The target was the flagellar FliJ protein from Thermus.

Its sequence: MWRTTRDPDALRASFIALREAVRRKALALEARYERKRRPLERARQEFLQLLEHLRQQGAEGRYPASLLKPALMREELRLKHLEAELSRLEDNFRKQVALLWTRARAKAARTMARAGINLDLDELFPEGKE

The starting antibody Fv, numbered sequentially along each chain: VH: EVQLQQSGAELVKPGASVKLSCTASGFKFYRGYAHWVKQRPEQGLEWIGRIWLYPRYDKYDPKFQGKATITADTSSNTAYLQLSSLTSEDTAVYYCARQRGLEYWGQGTTLTVSS VL: DIVLTQSQKFMSTSVGDRVSVTCKASQNVGDDLAWYQQKPGQSPKALIYSASLRLSGVPDRFTGSGSGTDFTLTISNVQSEDLAEYFCQQDVGLTFTFGGGTKLEIK

Backbone model:
Amino acid sequence: MWRTTRDPDALRASFIALREAVRRKALALEARYERKRRPLERARQEFLQLLEHLRQQGAEGRYPASLLKPALMREELRLKHLEAELSRLEDNFRKQVALLWTRARAKAARTMARAGINLDLDELFPEGKE
Amino acid sequence: EVQLQQSGAELVKPGASVKLSCTASGFKFYRGYAHWVKQRPEQGLEWIGRIWLYPRYDKYDPKFQGKATITADTSSNTAYLQLSSLTSEDTAVYYCARQRGLEYWGQGTTLTVSS
Amino acid sequence: DIVLTQSQKFMSTSVGDRVSVTCKASQNVGDDLAWYQQKPGQSPKALIYSASLRLSGVPDRFTGSGSGTDFTLTISNVQSEDLAEYFCQQDVGLTFTFGGGTKLEIK
């Protein structure tokens, strides 16, 4: 609940409450991101283990060279695609959190302008500082 | 090759504050988490918290809320750990670690709080 | 609020032996458990993620097993360079917790 007030202490308290609400939303976004990330990271580790196994088989002479190179290239491409997906997932999460903080700072700036009060937004909302 | 270089050993008096640093190099990918971990022989490893370097977003173990503050400077790829109101229980080695799974570790910084 | 208990603080073994380090979680953590090795004077090093996935460069004599609440790191054919402290770690949720550690001595 936003109120226009000329009391700087009351306004500061409302911004502290807003920051805590945004932190709770950011934590929820992080939890969703982690739930999506974990199976992809598990798959990445499995591909890395397969690549290590194939390279070891080749070094021991247990795998024909003509078959090894195409197999390694195939698995390396699959790994590269998976890593790109992990990057996109992280970038989307970062964007969502940044937007939460940008919106909170904009709301606080409007409220301060209406109240004629000038509080330090970087002190109150450090998470949104670039 | 990824390297995490931590600031040097500190000897401080009780009641003071200290700020430790951790600078990463060799990263060719996106910015990720920077974590801080405390180690005392009888307490093992304790996760203090982490910060996302851009946008800045920090989270702490409840035991360290009010004691520890984690900050970052994205232009220099540096994370910081500030510890306040130091006591003998803050005497420890402090490690920074980077990325989601603590994949990269710094060399550690020894903090001694002498009474 | 998840507690990881490594019930044996010290273990002693010989080169060539098989040793198992255990870790018990106070709550179900699924497969979200990692193992770290810390040699004397060194920083911790990750060995195993997701309970059983060995990281690149980690010798295959290190094996992780278990799920839920009971986890084991097994070192087969122990070598003198395996002298270290071993920690389990969980990352369920958004906070990280370490076990108390198990120091492995090599006779």

Every structure and binding outcome here was predicted by computation, and none came from an assay.

The first variant changed heavy-chain (HC) Tyr54 to Trp. The tyrosine lay against the target's Glu130, and its backbone hydrogen-bonded to the target's Arg94. Modeling suggested that the binder retained about the same affinity. Tryptophan kept these contacts and also leaned on Arg94, while HC Tyr30 and HC Gly32 gained backbone bonds to the target. The larger ring apparently fitted without adding much, so the starting design remained the template, the best design so far.

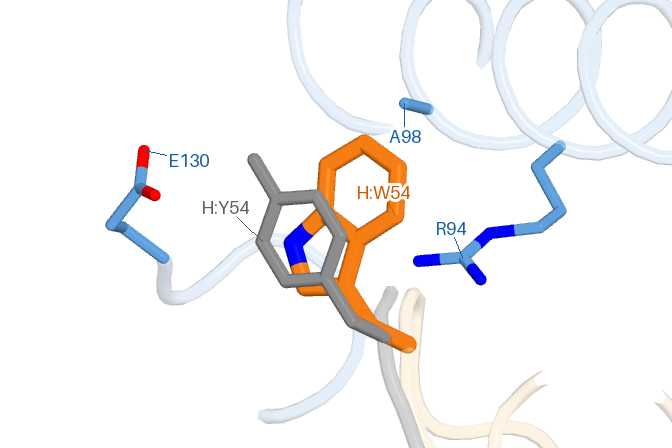
HC Tyr54 to Trp, with the old side chain gray, the new one orange, and target residues Arg94, Ala98 and Glu130 blue. Only one of the repeated predictions is pictured each time, with dashes for its possible hydrogen bonds; some don't hold up in repeat predictions, and the text doesn't count them.

Next, HC Tyr57 to Ala was paired with light-chain (LC) Leu53 to Pro. The tyrosine covered Ala26, Leu27 and Glu30, and the leucine met Arg42, Glu46 and Gln49 (residues without a chain label are the target's). This variant showed poorer predicted binding. It could not be placed reliably on the target. Removing the ring may have left a gap, or proline may have distorted its loop.

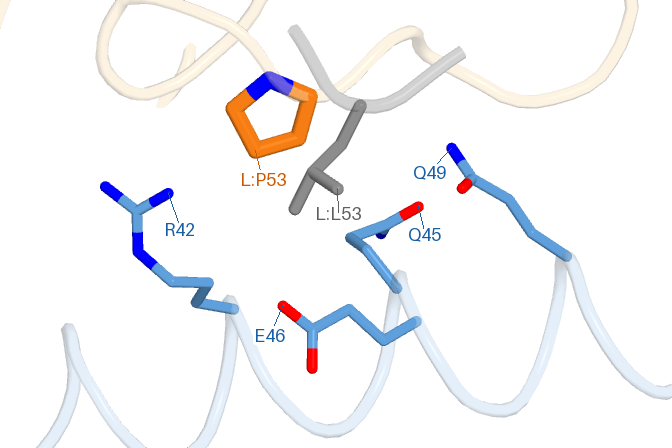
LC Leu53 to Pro, beside target Arg42, Gln45, Glu46 and Gln49.

HC Tyr57 to Asn then came with LC Asp32 to Asn, replacing the same ring and an aspartate salt-bridged to Arg38. Incorporating both was expected to reduce affinity. The modeled arrangement was uncertain, but asparagine offers neither a broad aromatic face nor a negative charge, and either loss could have mattered.

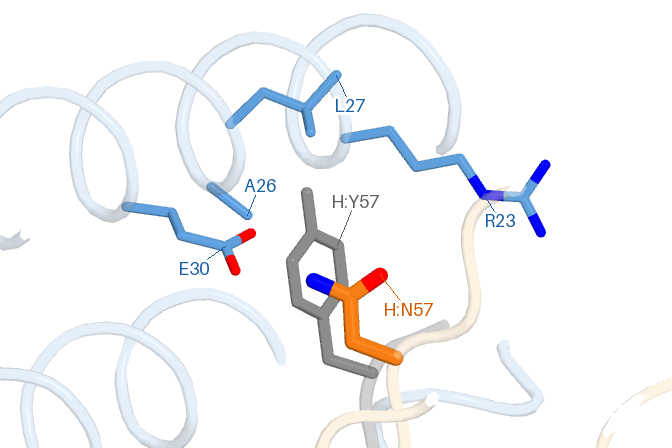
HC Tyr57 to Asn, near target Arg23, Ala26, Leu27 and Glu30.

LC Ser50 to Ala altered a residue that only grazed Arg42. In the model, the binder kept roughly its previous affinity. Alanine grazed Arg42 too, suggesting that the hydroxyl contributed little in this template. The mutation was not kept.

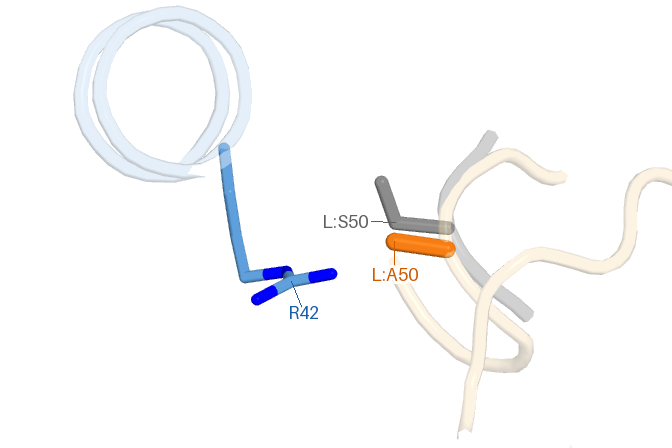
LC Ser50 to Ala, next to target Arg42.

Another variant combined HC Arg100 to Asp with LC Gly93 to Gln. The arginine, in CDR-H3, formed a salt bridge with Glu90, hydrogen-bonded to the target's Tyr33 and lay against the similarly charged Arg37. The glycine backbone bonded to Arg38. The pair showed weaker computed binding. No dependable complex emerged. An aspartate might have suited Arg37 yet repelled Glu90, and glutamine might have crowded the space left by glycine.

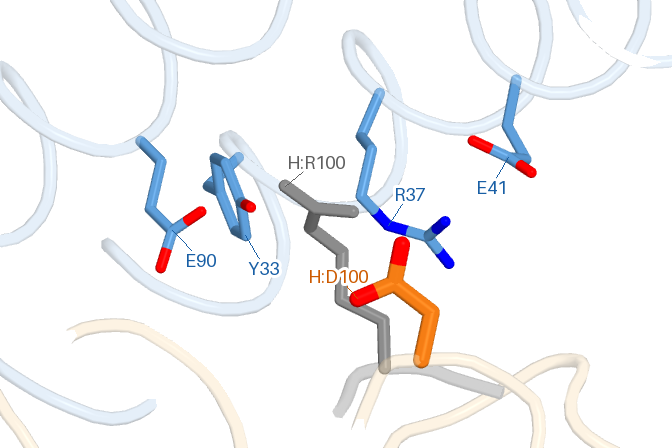
HC Arg100 to Asp, overlaid on the template's pose, with target Tyr33, Arg37, Glu41 and Glu90.

LC Leu53 to Glu and LC Val92 to Glu followed. The leucine rested on Arg42, Glu46 and Gln49, whereas the valine just brushed Arg38. Introducing these glutamates was predicted to lower affinity. Their contacts could not be established. Although arginines were nearby, so was Glu46, which may have repelled an acid at LC position 53.

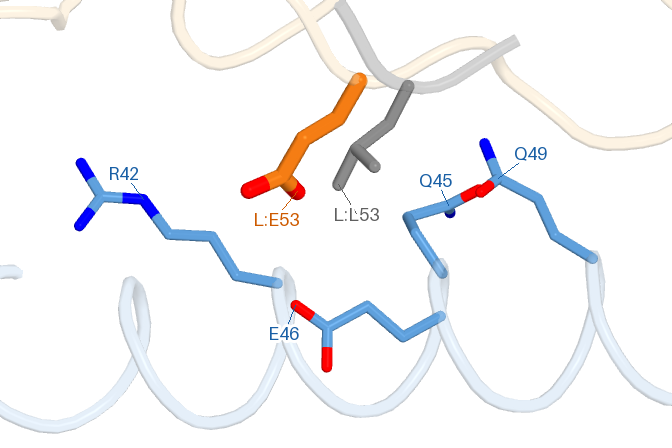
LC Leu53 to Glu, among target Arg42, Gln45, Glu46 and Gln49.

HC Tyr54 to Lys returned to the residue that touched Glu130 and bonded through its backbone to Arg94. Modeling suggested that the binder gained affinity. The backbone bond survived, while the packing against Glu130 disappeared. Elsewhere, LC Leu55 settled against Gln45 and LC Leu53 left Glu46. A positive charge may have suited the target's acidic C-terminal end, but no salt bridge appeared, so the contacts did not fully explain the gain. This variant became the template.

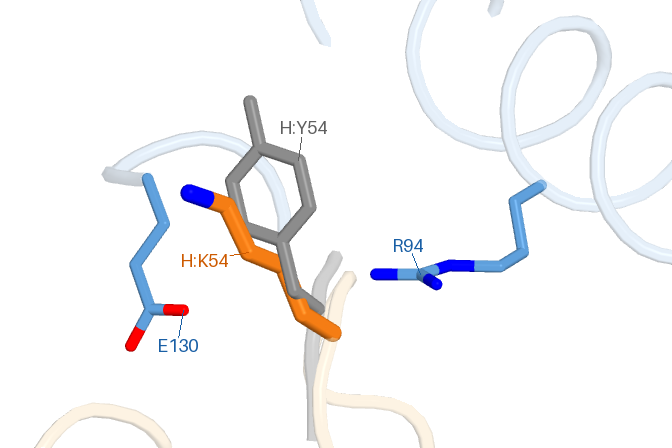
HC Tyr54 to Lys, with target Arg94 and Glu130.

On that background came HC Leu53 to Ile and HC Tyr57 to Pro. The leucine had no consistent target partner, while the tyrosine lay over Ala26 and Glu30 and now hydrogen-bonded to the latter. The variant showed poorer modeled binding. Isoleucine likewise found no partner, proline only skimmed Ala26, Leu27 and Val97, and LC Leu55 lost Gln45. The missing ring was a plausible cause, although neither mutation was tested alone.

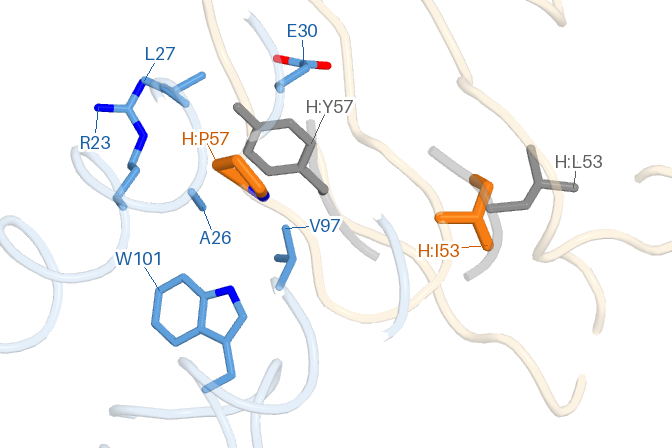
HC Tyr57 to Pro and HC Leu53 to Ile, with target Ala26, Leu27, Glu30 and Val97.

LC Leu55 to His replaced the CDR-L2 leucine resting on Gln45. Incorporating histidine was expected to reduce affinity. The binder's placement was left in doubt, but a flat, polar ring may have fitted that helical surface less well than leucine.

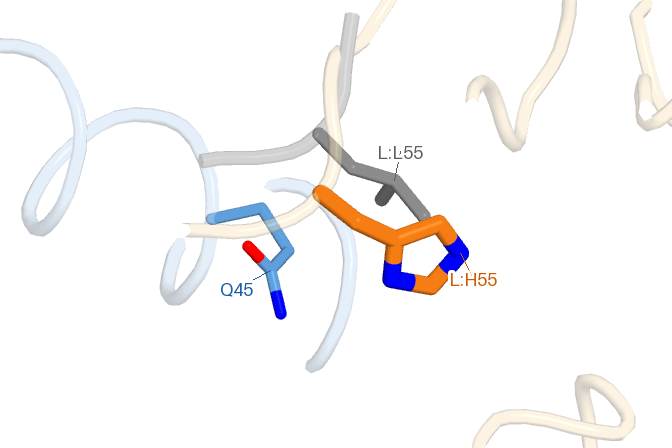
LC Leu55 to His, beside target Gln45.

HC Arg50 to Tyr was then joined with HC Asp58 to Gly. The arginine formed a salt bridge with Glu30, and the aspartate held Arg23 through both its charge and its backbone. Modeling suggested a large loss of affinity. There was no trustworthy structure to inspect. Each mutation removed a charge complementary to the same target helix, which probably mattered, though their shares could not be separated.

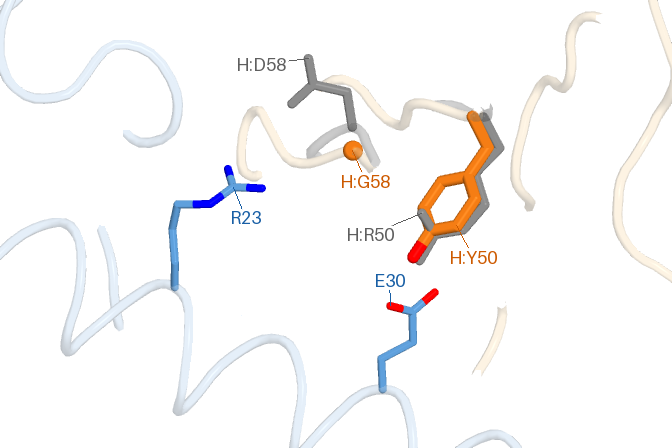
HC Arg50 to Tyr and HC Asp58 to Gly, overlaid on the template's pose, with target Arg23 and Glu30.

HC Asp58 to Glu lengthened that same partner of Arg23. This variant showed essentially unchanged predicted binding. Glutamate kept the backbone bond, lost the salt bridge and came near the similarly charged Glu127. That particular bridge therefore seemed dispensable, at least while an acid remained. The template kept its aspartate.

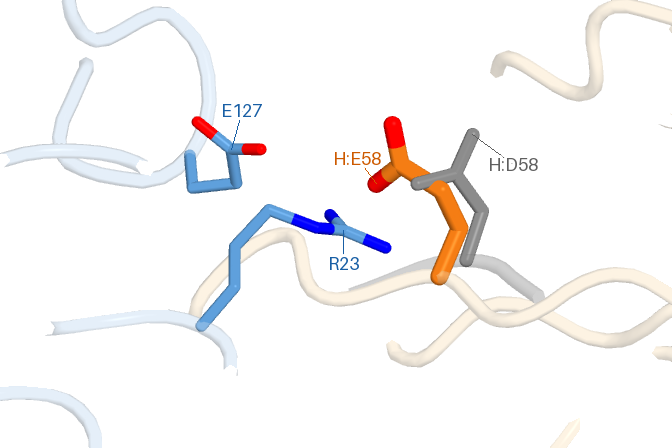
HC Asp58 to Glu, with target Arg23 and Glu127.

LC Ser50 to Lys came together with LC Leu94 to Phe. The serine lightly touched Arg42, and the leucine sat against Glu30. Incorporating the pair was predicted to reduce affinity sharply. The complex could not be modeled with confidence. Lysine may have been repelled by Arg42, and phenylalanine may have been too bulky against the helix.

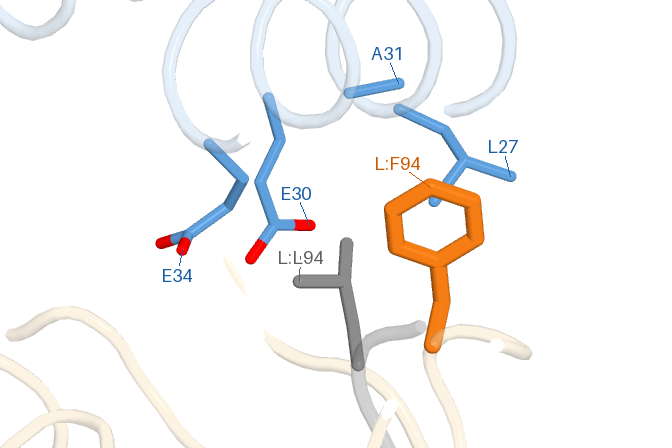
LC Leu94 to Phe, near target Leu27, Glu30, Ala31 and Glu34.

HC Tyr57 to Arg, on its own, replaced the ring that covered Ala26 and bonded to Glu30. Modeling suggested that the binder lost a great deal of affinity. No reliable contacts could be read. Despite the nearby glutamate, this site probably favored a nonpolar face over a charge, particularly as HC Arg50 already paired with Glu30.

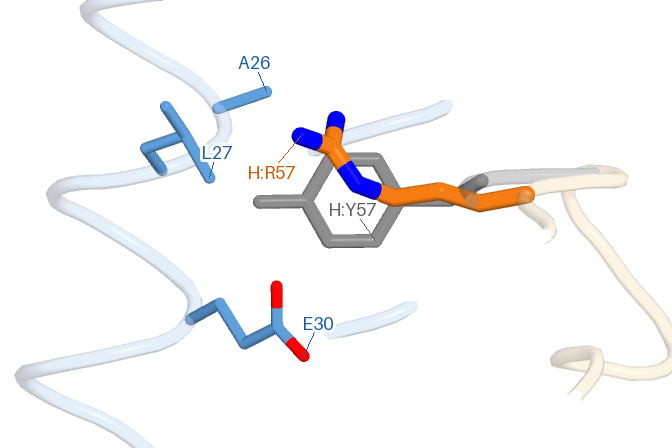
HC Tyr57 to Arg, facing target Ala26, Leu27 and Glu30.

HC Tyr57 to Phe was combined with LC Tyr49 to Trp. The former tyrosine contacted Ala26 and Glu30, while the latter, in the framework, had no lasting contact with the target. The variant showed better predicted binding. Phenylalanine gave up the hydrogen bond but nestled against Ala26, Leu27, Glu30 and Phe93. Tryptophan reached Glu41, and HC Trp52 lost its packing against Arg94. Either new ring could have helped by burying more surface, and both entered the template.

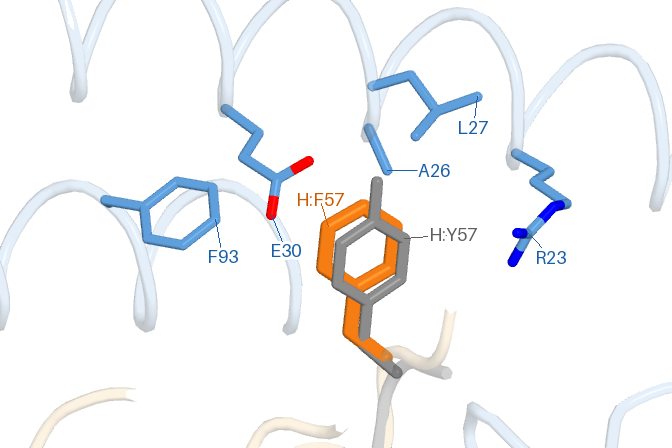
HC Tyr57 to Phe, with target Arg23, Ala26, Leu27, Glu30 and Phe93.

Then came HC Tyr30 to Asn with HC Trp52 to Phe. The tyrosine had no stable partner, and the tryptophan pressed on the target's Tyr33, Glu90 and Phe93. Incorporating both was expected to boost affinity. HC Asn30 made a backbone hydrogen bond to Arg94, and HC Phe52 lay against Phe93 and Arg94, while HC Tyr33 stopped packing against Glu30. The smaller residues may have let the loops settle around Arg94. Neither could be credited alone, and the pair was carried forward.

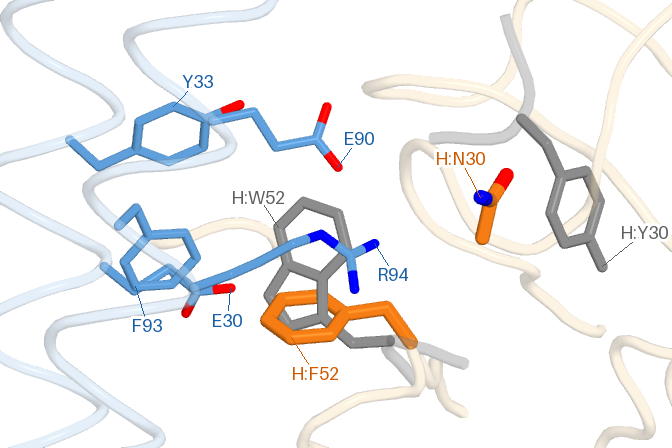
HC Trp52 to Phe and HC Tyr30 to Asn, with target Glu30, Tyr33, Glu90, Phe93 and Arg94.

HC Asn30 to Phe and LC Ser50 to Asp changed that asparagine bonded to Arg94, along with a serine that by now hydrogen-bonded to Arg42. This variant showed poorer computed binding. The aspartate formed salt bridges with Arg38 and Arg42, and HC Arg100 paired with Glu34. However, HC Phe30 made no steady contact, and LC Trp49 lost the packing it had acquired against Arg38 and Arg42. Those losses may have outweighed the new charge pairs.

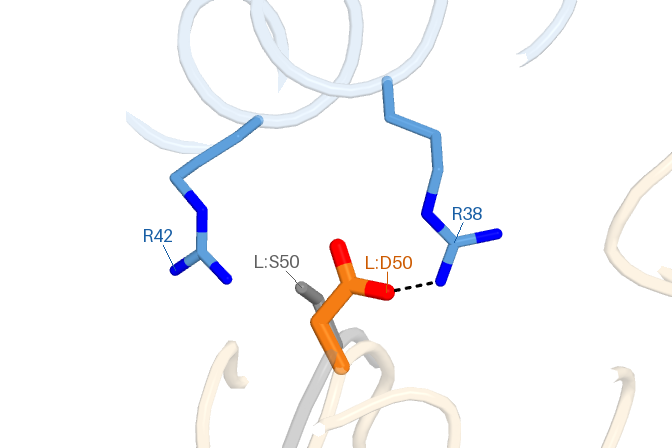
LC Ser50 to Asp, beside target Arg38 and Arg42.

HC Arg56 to Tyr replaced a residue in marginal contact with Glu127. Introducing tyrosine was predicted to reduce affinity. The ring only brushed Trp101 and Glu127. The heavy chain gained contacts with Glu30, Glu34 and Val97, but LC Trp49 again came away from Arg38 and Arg42, and LC Ser50 lost its bond to Arg42. That loosening, or the loss of a positive charge near Glu127, may have been responsible.

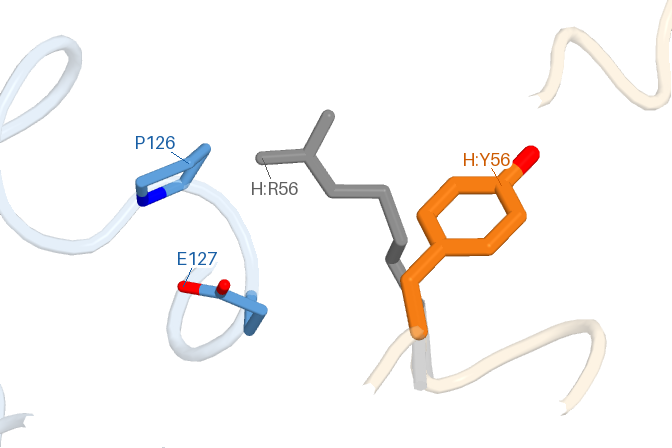
HC Arg56 to Tyr, near target Pro126 and Glu127.

The best design overall thus carried HC Tyr30 to Asn, HC Trp52 to Phe, HC Tyr54 to Lys, HC Tyr57 to Phe and LC Tyr49 to Trp. It was predicted to bind far better than the start, with moderate confidence in its modeled interface.

Its sequence: VH: EVQLQQSGAELVKPGASVKLSCTASGFKFNRGYAHWVKQRPEQGLEWIGRIFLKPRFDKYDPKFQGKATITADTSSNTAYLQLSSLTSEDTAVYYCARQRGLEYWGQGTTLTVSS VL: DIVLTQSQKFMSTSVGDRVSVTCKASQNVGDDLAWYQQKPGQSPKALIWSASLRLSGVPDRFTGSGSGTDFTLTISNVQSEDLAEYFCQQDVGLTFTFGGGTKLEIK

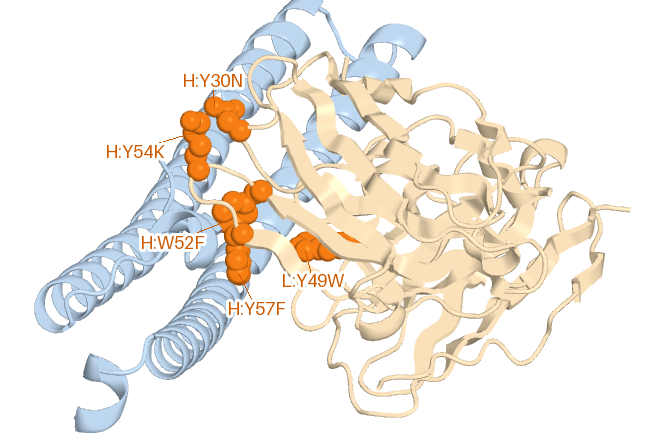
The whole final complex, with the target pale blue, the binder pale orange and the mutated side chains as orange spheres.

So what did this target want? The predictions favored a nonpolar CDR-H2 surface against its helices, with HC Phe57 over Ala26, Leu27 and Phe93, HC Phe52 on Phe93 and Arg94, and HC Pro55 beside Val97 and Ala98. Backbone bonds from HC positions 30, 53 and 54 held Arg94, and positive side chains were preferred at HC positions 54 and 56, near the acidic tail. Around this core, the favored design kept complementary charges: HC Arg50 for Glu30, an acid at HC position 58 near Arg23, and LC Asp31, LC Asp32 and LC Asp91 for the patch of Arg38 and Arg42. LC Trp49 and the leucines at LC positions 53, 55 and 94 supplied further packing.

The predictions argued most consistently against giving up the aromatic ring at HC position 57, and directly against histidine at LC position 55 and tyrosine at HC position 56. On the less certain evidence of paired mutations, they also discouraged new prolines in contact loops, neutralizing or reversing salt-bridging residues, and adding charges to CDR-L2, even with an opposite charge close by.